Mutations in a nanobody against a Burkholderiaceae BON domain-containing protein

Target sequence: MSTAKSASQVPTSKSADRALQKRVRAALTKAKDVTASNITVRAHGGAVILEGSVPDQDDIDKAAAVAKGVSGVTSVKNVLTVRSPGQ

Starting nanobody, numbered sequentially along the chain: QVQLQESGGGLVQAGGSLRLSCAASGTLGSNNYMGWYRQAPGKERELVASISSGGRTIYADSVKGRFTISRDNAKNTVYLQMNSLKPEDTAVYYCAVDFRTSSGGTLIYFYWGQGTQVTVSS

The predicted pose of the binder on its target:
Amino acid sequence: MSTAKSASQVPTSKSADRALQKRVRAALTKAKDVTASNITVRAHGGAVILEGSVPDQDDIDKAAAVAKGVSGVTSVKNVLTVRSPGQ
Amino acid sequence: QVQLQESGGGLVQAGGSLRLSCAASGTLGSNNYMGWYRQAPGKERELVASISSGGRTIYADSVKGRFTISRDNAKNTVYLQMNSLKPEDTAVYYCAVDFRTSSGGTLIYFYWGQGTQVTVSS
């Protein structure tokens, strides 16, 4: 990445963030061992935040592992919690 | 800083086996994951398998039953035994290691290896 000054800094960063969020969500949905329906993905630059809940502890770590693999992700903040079914 | 050295890639016929190794130099913190990701041409990099320092394992659905991840904490080395290989397993395989910058544990950074090519011929 050569220069951030000569390119479109503001619209590119918002659309890049939204595109990254979509790609991370797509990866989580493909991972059949992760129940992604209650996961919210946020992105700012390459920093990804995983919020919401999953049905068990193993899904917490798997969601972070899946998100790491997506191109453009440089860090993951994993704030997922476990929520019992029916909550 | 952490440096990762991968080995064990190569060309193999479908149905065959390979074993990947990745040694990490430097000090890894507690409660980290070491693992393997792969990227085929034109595709996103995807999780293959990951293992915590305590032995908790994570596998992608596509490799369950065929691949086994293990690690040797004394050597800071992670291994991936790949059996029953299929042409769709062809990819560059990257080693990755997590670390956390502070207690509290929610923010994860990672180091990547340079990758090793695995090619499965039909």

All structures and binding effects here, however plausible, were computed rather than measured.

1. The first mutant combined Tyr33→Arg and Phe110→Asp in the nanobody. Tyr33 had hydrogen-bonded to target Asp61, and Phe110 in CDR3 had packed against target Lys68 and Val73 through Val76. Binding probably deteriorated sharply relative to the starting design, which remained the reference. Arg33 still touched target Asp61, but Asp110 only grazed target Lys68 and Thr74. A small carboxylate likely could not replace the ring's broad nonpolar surface.

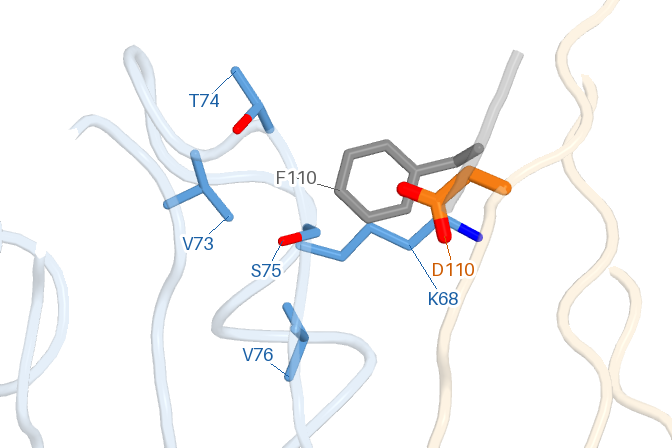
Phe110→Asp near target Lys68 and Val73 through Val76, with the old side chain gray, the new one orange and target residues blue. These views use one predicted model apiece and draw its polar contacts as dashes; the text goes by what most predictions agree on, which may be fewer bonds.

2. Ile58→Leu and Leu107→Phe changed a CDR2 residue resting on target Asp61 and Lys62 and a CDR3 residue resting on target Lys77. The pair was predicted to weaken binding. Both replacements kept those contacts, and Leu58 also reached target Asp58, but nanobody Tyr33 lost its hydrogen bond to target Asp61. Altered packing along that helix may have been responsible.

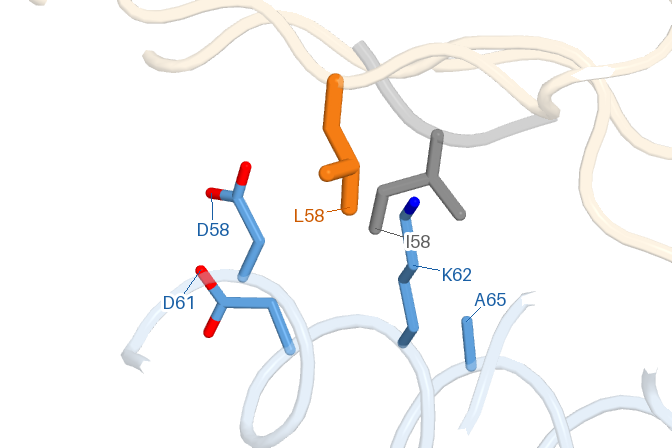
Ile58→Leu beside target Asp58, Asp61, Lys62 and Ala65.

3. Next came Arg56→Tyr, Ile58→Gln and Ile108→Val. Arg56 had formed a salt bridge with target Asp58, Ile58 had packed nearby, and Ile108 had hydrogen-bonded backbone to backbone with target Val76. Modelled affinity was greatly lowered, and no reliable complex emerged. Removing a positive charge facing an acidic patch was one possible cause.

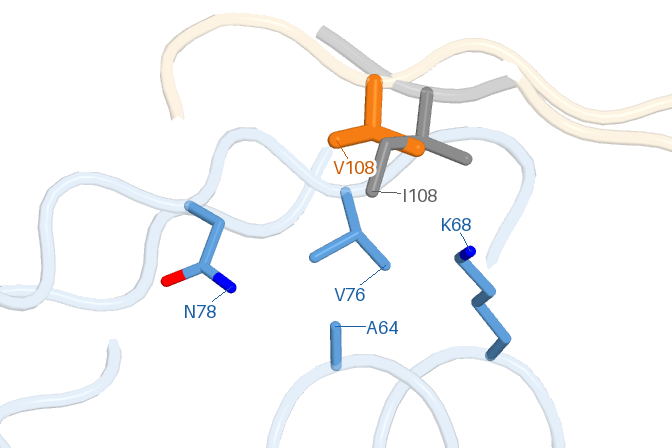
Ile108→Val near target Ala64, Lys68, Val76 and Asn78.

4. Asp98→Leu, Thr106→Ser and Phe110→Tyr all lay in CDR3. Asp98 had formed a salt bridge with target Lys68, which Phe110 also touched, while Thr106 had packed on target Asn78 and Val79. Predicted affinity decreased steeply, leaving the binding arrangement uncertain. Disturbing both partners of that lysine may have outweighed the loss of threonine's methyl group.

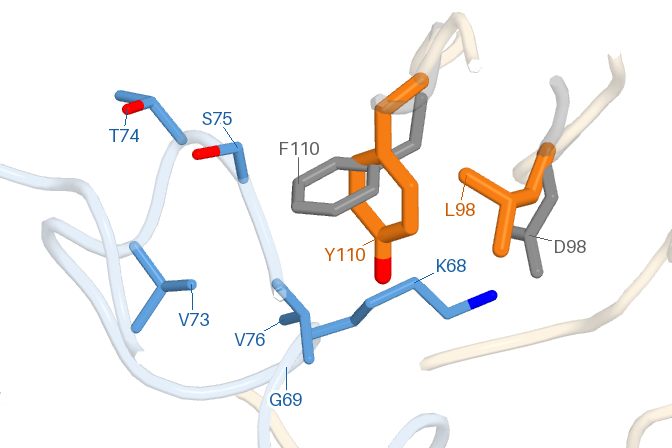
Phe110→Tyr and Asp98→Leu, overlaid on the earlier design's pose, near target Lys68 and Val73 through Val76.

5. Ile58→Gln was paired with Tyr109→Leu. The isoleucine had packed on target Asp61 and Lys62, and the tyrosine on target Ser75. Per the model, binding moved downward. Both new side chains only brushed those partners, suggesting looser packing at the helix and the strand alike.

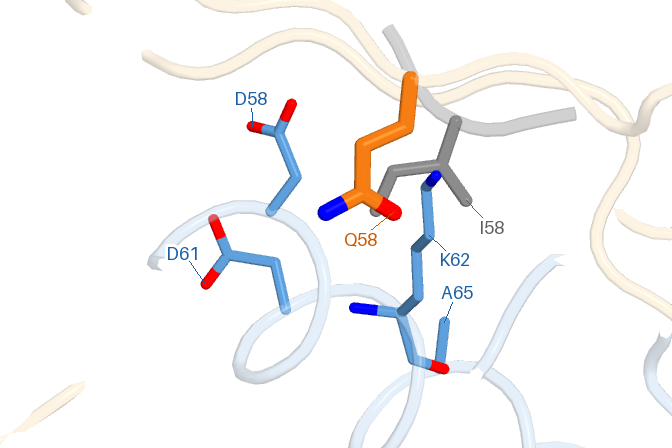
Ile58→Gln beside target Asp58, Asp61, Lys62 and Ala65.

6. Ile58→Pro and Ile108→Leu altered the contact with target Asp61 and Lys62 and the residue bonded to the backbone of target Val76. Binding probably deteriorated severely. Pro58 retained only target Lys62, and Leu108 made no lasting contact. Isoleucine's branching near the backbone favors extended strands, so leucine may have supported the pairing less well, though proline could also have distorted CDR2.

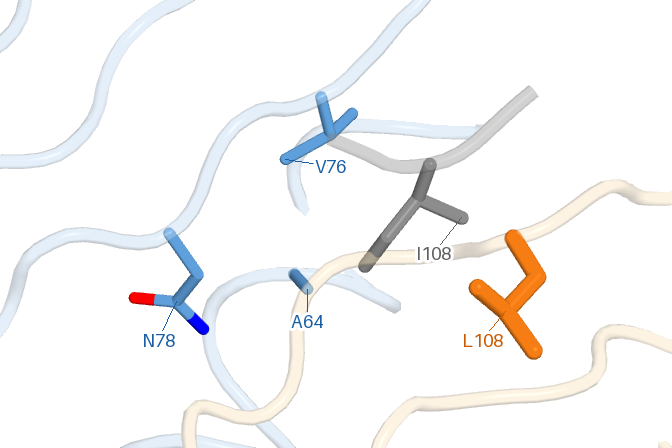
Ile108→Leu near target Ala64, Val76 and Asn78.

7. This mutant carried Tyr33→His, Asp98→Glu and Phe110→Asn. Tyr33 had bonded to target Asp61, while Asp98 and Phe110 had both engaged target Lys68. The combination was predicted to weaken binding greatly and gave no dependable pose. Glutamate preserved the charge, so its extra length or the loss of the Phe110 ring may have mattered.

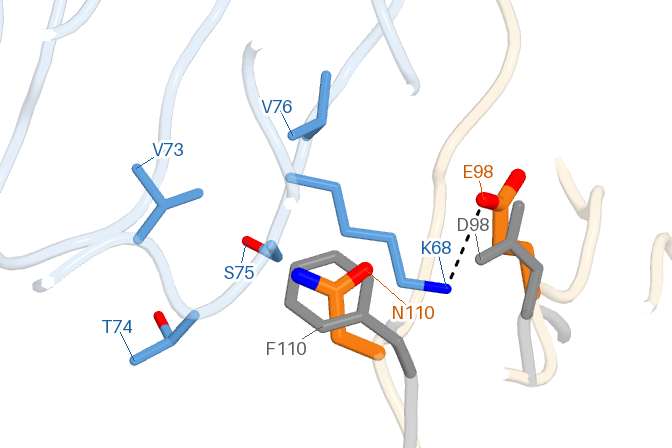
Phe110→Asn and Asp98→Glu near target Lys68 and Val73 through Val76.

8. Asp98→Ser and Leu107→Lys replaced the salt-bridge partner of target Lys68 and the side chain lying on target Lys77. Computed affinity was lowered drastically, and the nanobody could not be placed with confidence. Both mutations added net positive charge opposite lysines, making unfavorable electrostatics a reasonable explanation.

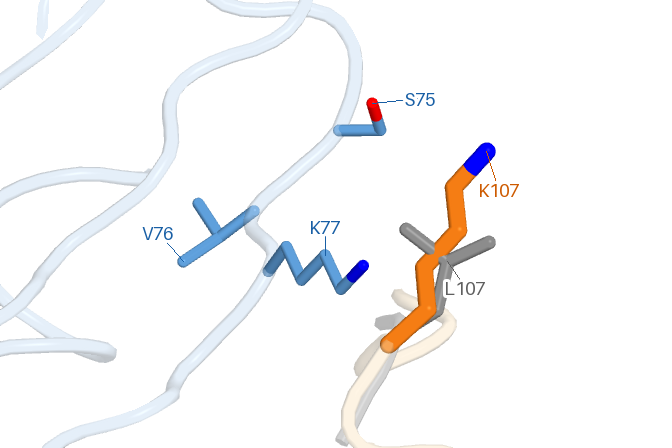
Leu107→Lys near target Ser75, Val76 and Lys77.

9. Tyr33→Arg and Ile108→Tyr changed the hydrogen-bonding partners of target Asp61 and Val76, respectively. Predicted affinity decreased. Arg33 gained a salt bridge to target Asp61, and Tyr108 kept the backbone bond while touching target Asn78. However, framework Tyr37 lost its bond to target Ala65 and its packing on target Gly69, so the bulkier residues may have shifted the nanobody.

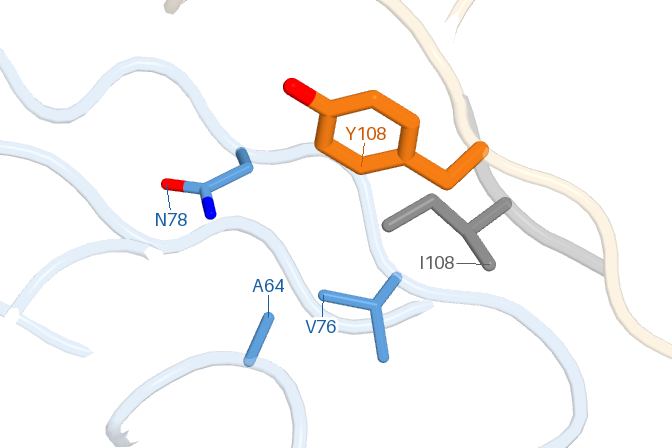
Ile108→Tyr near target Ala64, Val76 and Asn78.

10. Ala96→Ser and Ser102→Gly changed CDR3 residues that had made no consistent target contact. Per the model, binding moved upward, and this mutant became the reference. Ser96 hydrogen-bonded to target Lys68, and framework Arg45 gained a backbone bond to target Gly69. The small hydroxyl probably helped satisfy the lysine's amino group, although Gly102, still out of contact, could have acted through loop shape.

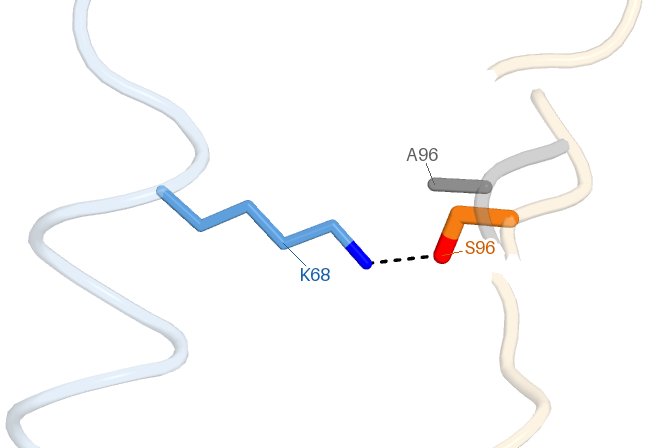
Ala96→Ser beside target Lys68.

11. Ile108→Tyr was combined with Phe110→Lys. Ile108 had bonded to and packed on target Val76, and Phe110 had covered target Lys68 and Val73 through Ser75. Binding probably deteriorated greatly, with no credible complex. Tyr108 had been accommodated in mutant 9, so suspicion fell mainly on replacing the ring with a positive charge beside target Lys68.

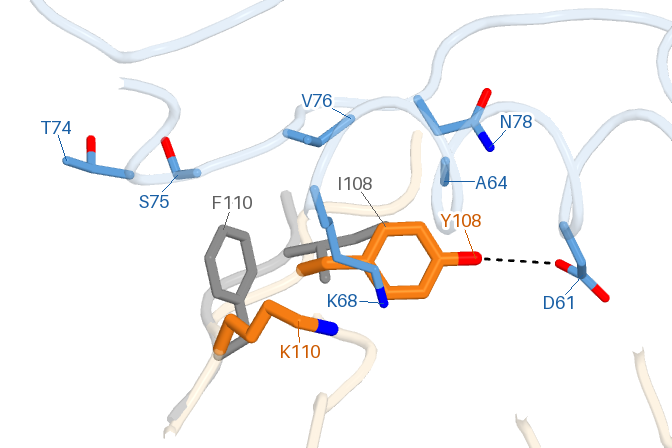
Ile108→Tyr and Phe110→Lys near target Lys68, Thr74 through Val76, and Asn78.

12. Tyr59→Val and Tyr109→Phe altered a CDR2 residue that skimmed target Asp33 and Lys62 and a CDR3 ring packed on target Ser75. The pair was predicted to strengthen binding and was carried into the new reference. Val59 made no persistent contact, and Phe109 kept the same partner. The contacts did not explain the gain.

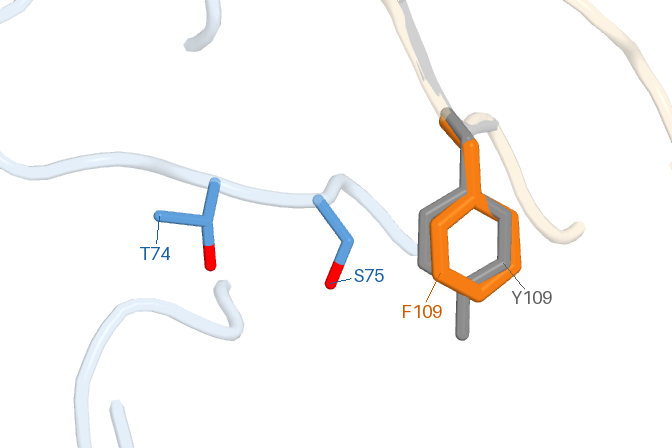
Tyr109→Phe beside target Thr74 and Ser75.

13. Ile58→Gln returned with Phe110→Ile, at the sites packing on target Asp61 and Lys62 and on target Lys68 and Val73 through Ser75. Modelled affinity was lowered substantially. Gln58 hardly touched the helix, and framework Tyr37 and Leu47 lost their packing on target Ala65. Ile110 gained a backbone bond to target Thr74 but no longer reached target Val73, suggesting that hydrophobicity without the ring's shape was insufficient.

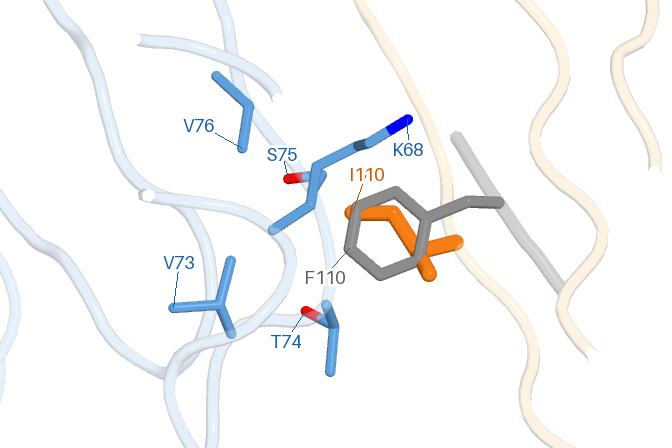
Phe110→Ile near target Lys68 and Val73 through Val76.

14. Ser96→Ala and Phe109→Tyr restored starting residues where serine had bonded to target Lys68 and phenylalanine had touched target Ser75. Predicted affinity decreased. Tyr109 kept its contact, but the bond to Lys68 disappeared, as did that between nanobody Arg45 and target Gly69. This mirrored mutant 10 and pointed toward the serine, without isolating it.

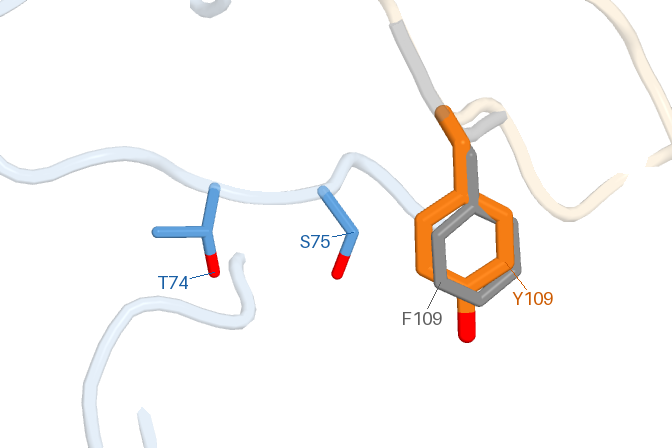
Phe109→Tyr beside target Thr74 and Ser75.

15. Ser96→Trp and Ile108→Tyr replaced the hydrogen-bonding partners of target Lys68 and Val76. Per the model, binding moved far downward, and no trustworthy pose was found. Tryptophan was probably too large for the space beside the lysine, though Tyr108 may have added to the cost.

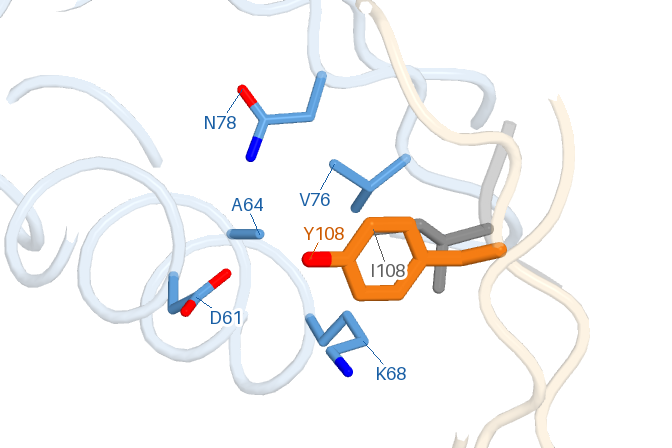
Ile108→Tyr near target Asp61, Ala64, Lys68, Val76 and Asn78.

16. Tyr33→Thr accompanied the reversions Val59→Tyr and Phe109→Tyr. By now Tyr33 only grazed target Asp61, Val59 had no regular partner, and Phe109 lay on target Ser75. Binding probably improved, and this mutant became the reference. Thr33 made no stable contact, while Tyr59 and Tyr109 lightly touched target Lys62 and Thr74, respectively. Only Thr33 distinguished this sequence from mutant 10, which implied that it was beneficial, although the contacts did not show why.

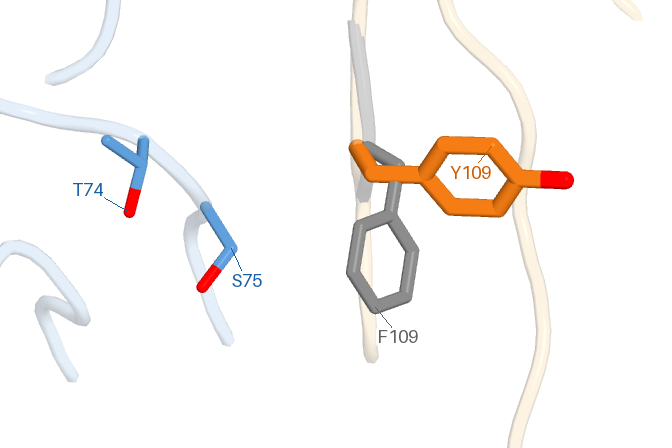
Phe109→Tyr, with target Thr74 and Ser75 drawn.

17. Ile58→Gln and Ser96→Asp changed the packing on target Asp61 and Lys62 and the hydrogen bond to target Lys68. The pair was predicted to weaken binding. Asp96 formed a salt bridge with that lysine, but nanobody Asp98 stopped packing against it, and Gln58 made only glancing contact with target Asp61. The acids may have competed, or the poorer packing may have masked a benefit.

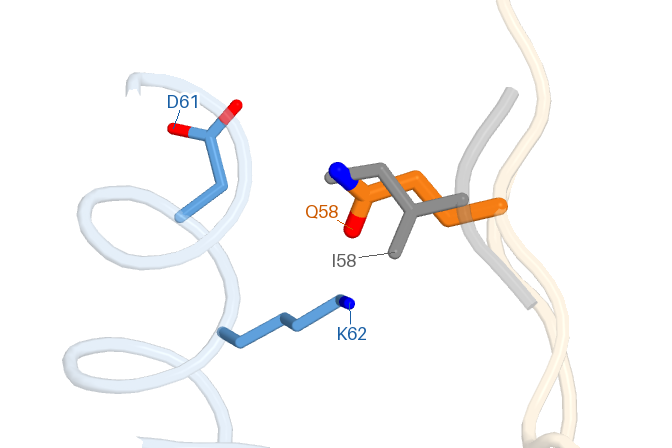
Ile58→Gln beside target Asp61 and Lys62.

Mutant 16 was the best design overall, predicted to bind far better than the start through a confidently modelled interface. It retained Tyr33→Thr, Ala96→Ser and Ser102→Gly.

Final nanobody: QVQLQESGGGLVQAGGSLRLSCAASGTLGSNNTMGWYRQAPGKERELVASISSGGRTIYADSVKGRFTISRDNAKNTVYLQMNSLKPEDTAVYYCSVDFRTGSGGTLIYFYWGQGTQVTVSS

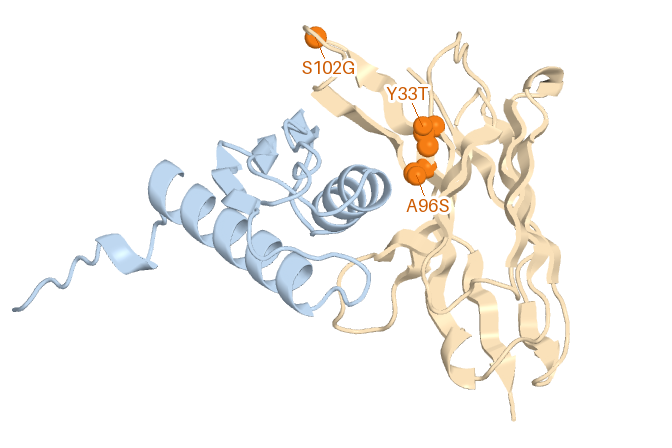
The final complex, with the target pale blue, the nanobody pale orange and side chains that differ from the start as orange spheres.

The predictions favored a nanobody built around target Lys68, with a small hydroxyl at 96, aspartate at 98 and phenylalanine at 110. They also favored CDR3 pairing with target Val76 and Asn78 through the backbones of Ile108 and Thr106, with nonpolar Leu107 over target Lys77. Along the target helix, nanobody Ile58 packed on Asp61 and Lys62, while nanobody Arg56 and Arg100 supplied positive charge to the acidic patch of Asp58 and Asp61. The framework contributed too: Tyr37 and Leu47 covered target Ala65, Arg45 bonded to target Gly69, and Glu44 paired with target Arg23. Position 33 did best with threonine and needed no direct contact.

The predictions disfavored bulk at nanobody position 96, added positive charge facing the target's lysines, and replacement of Ile58, Asp98, Ile108 or Phe110, even by similar residues. Because mutations were always tested in combination, these individual preferences remained inferences.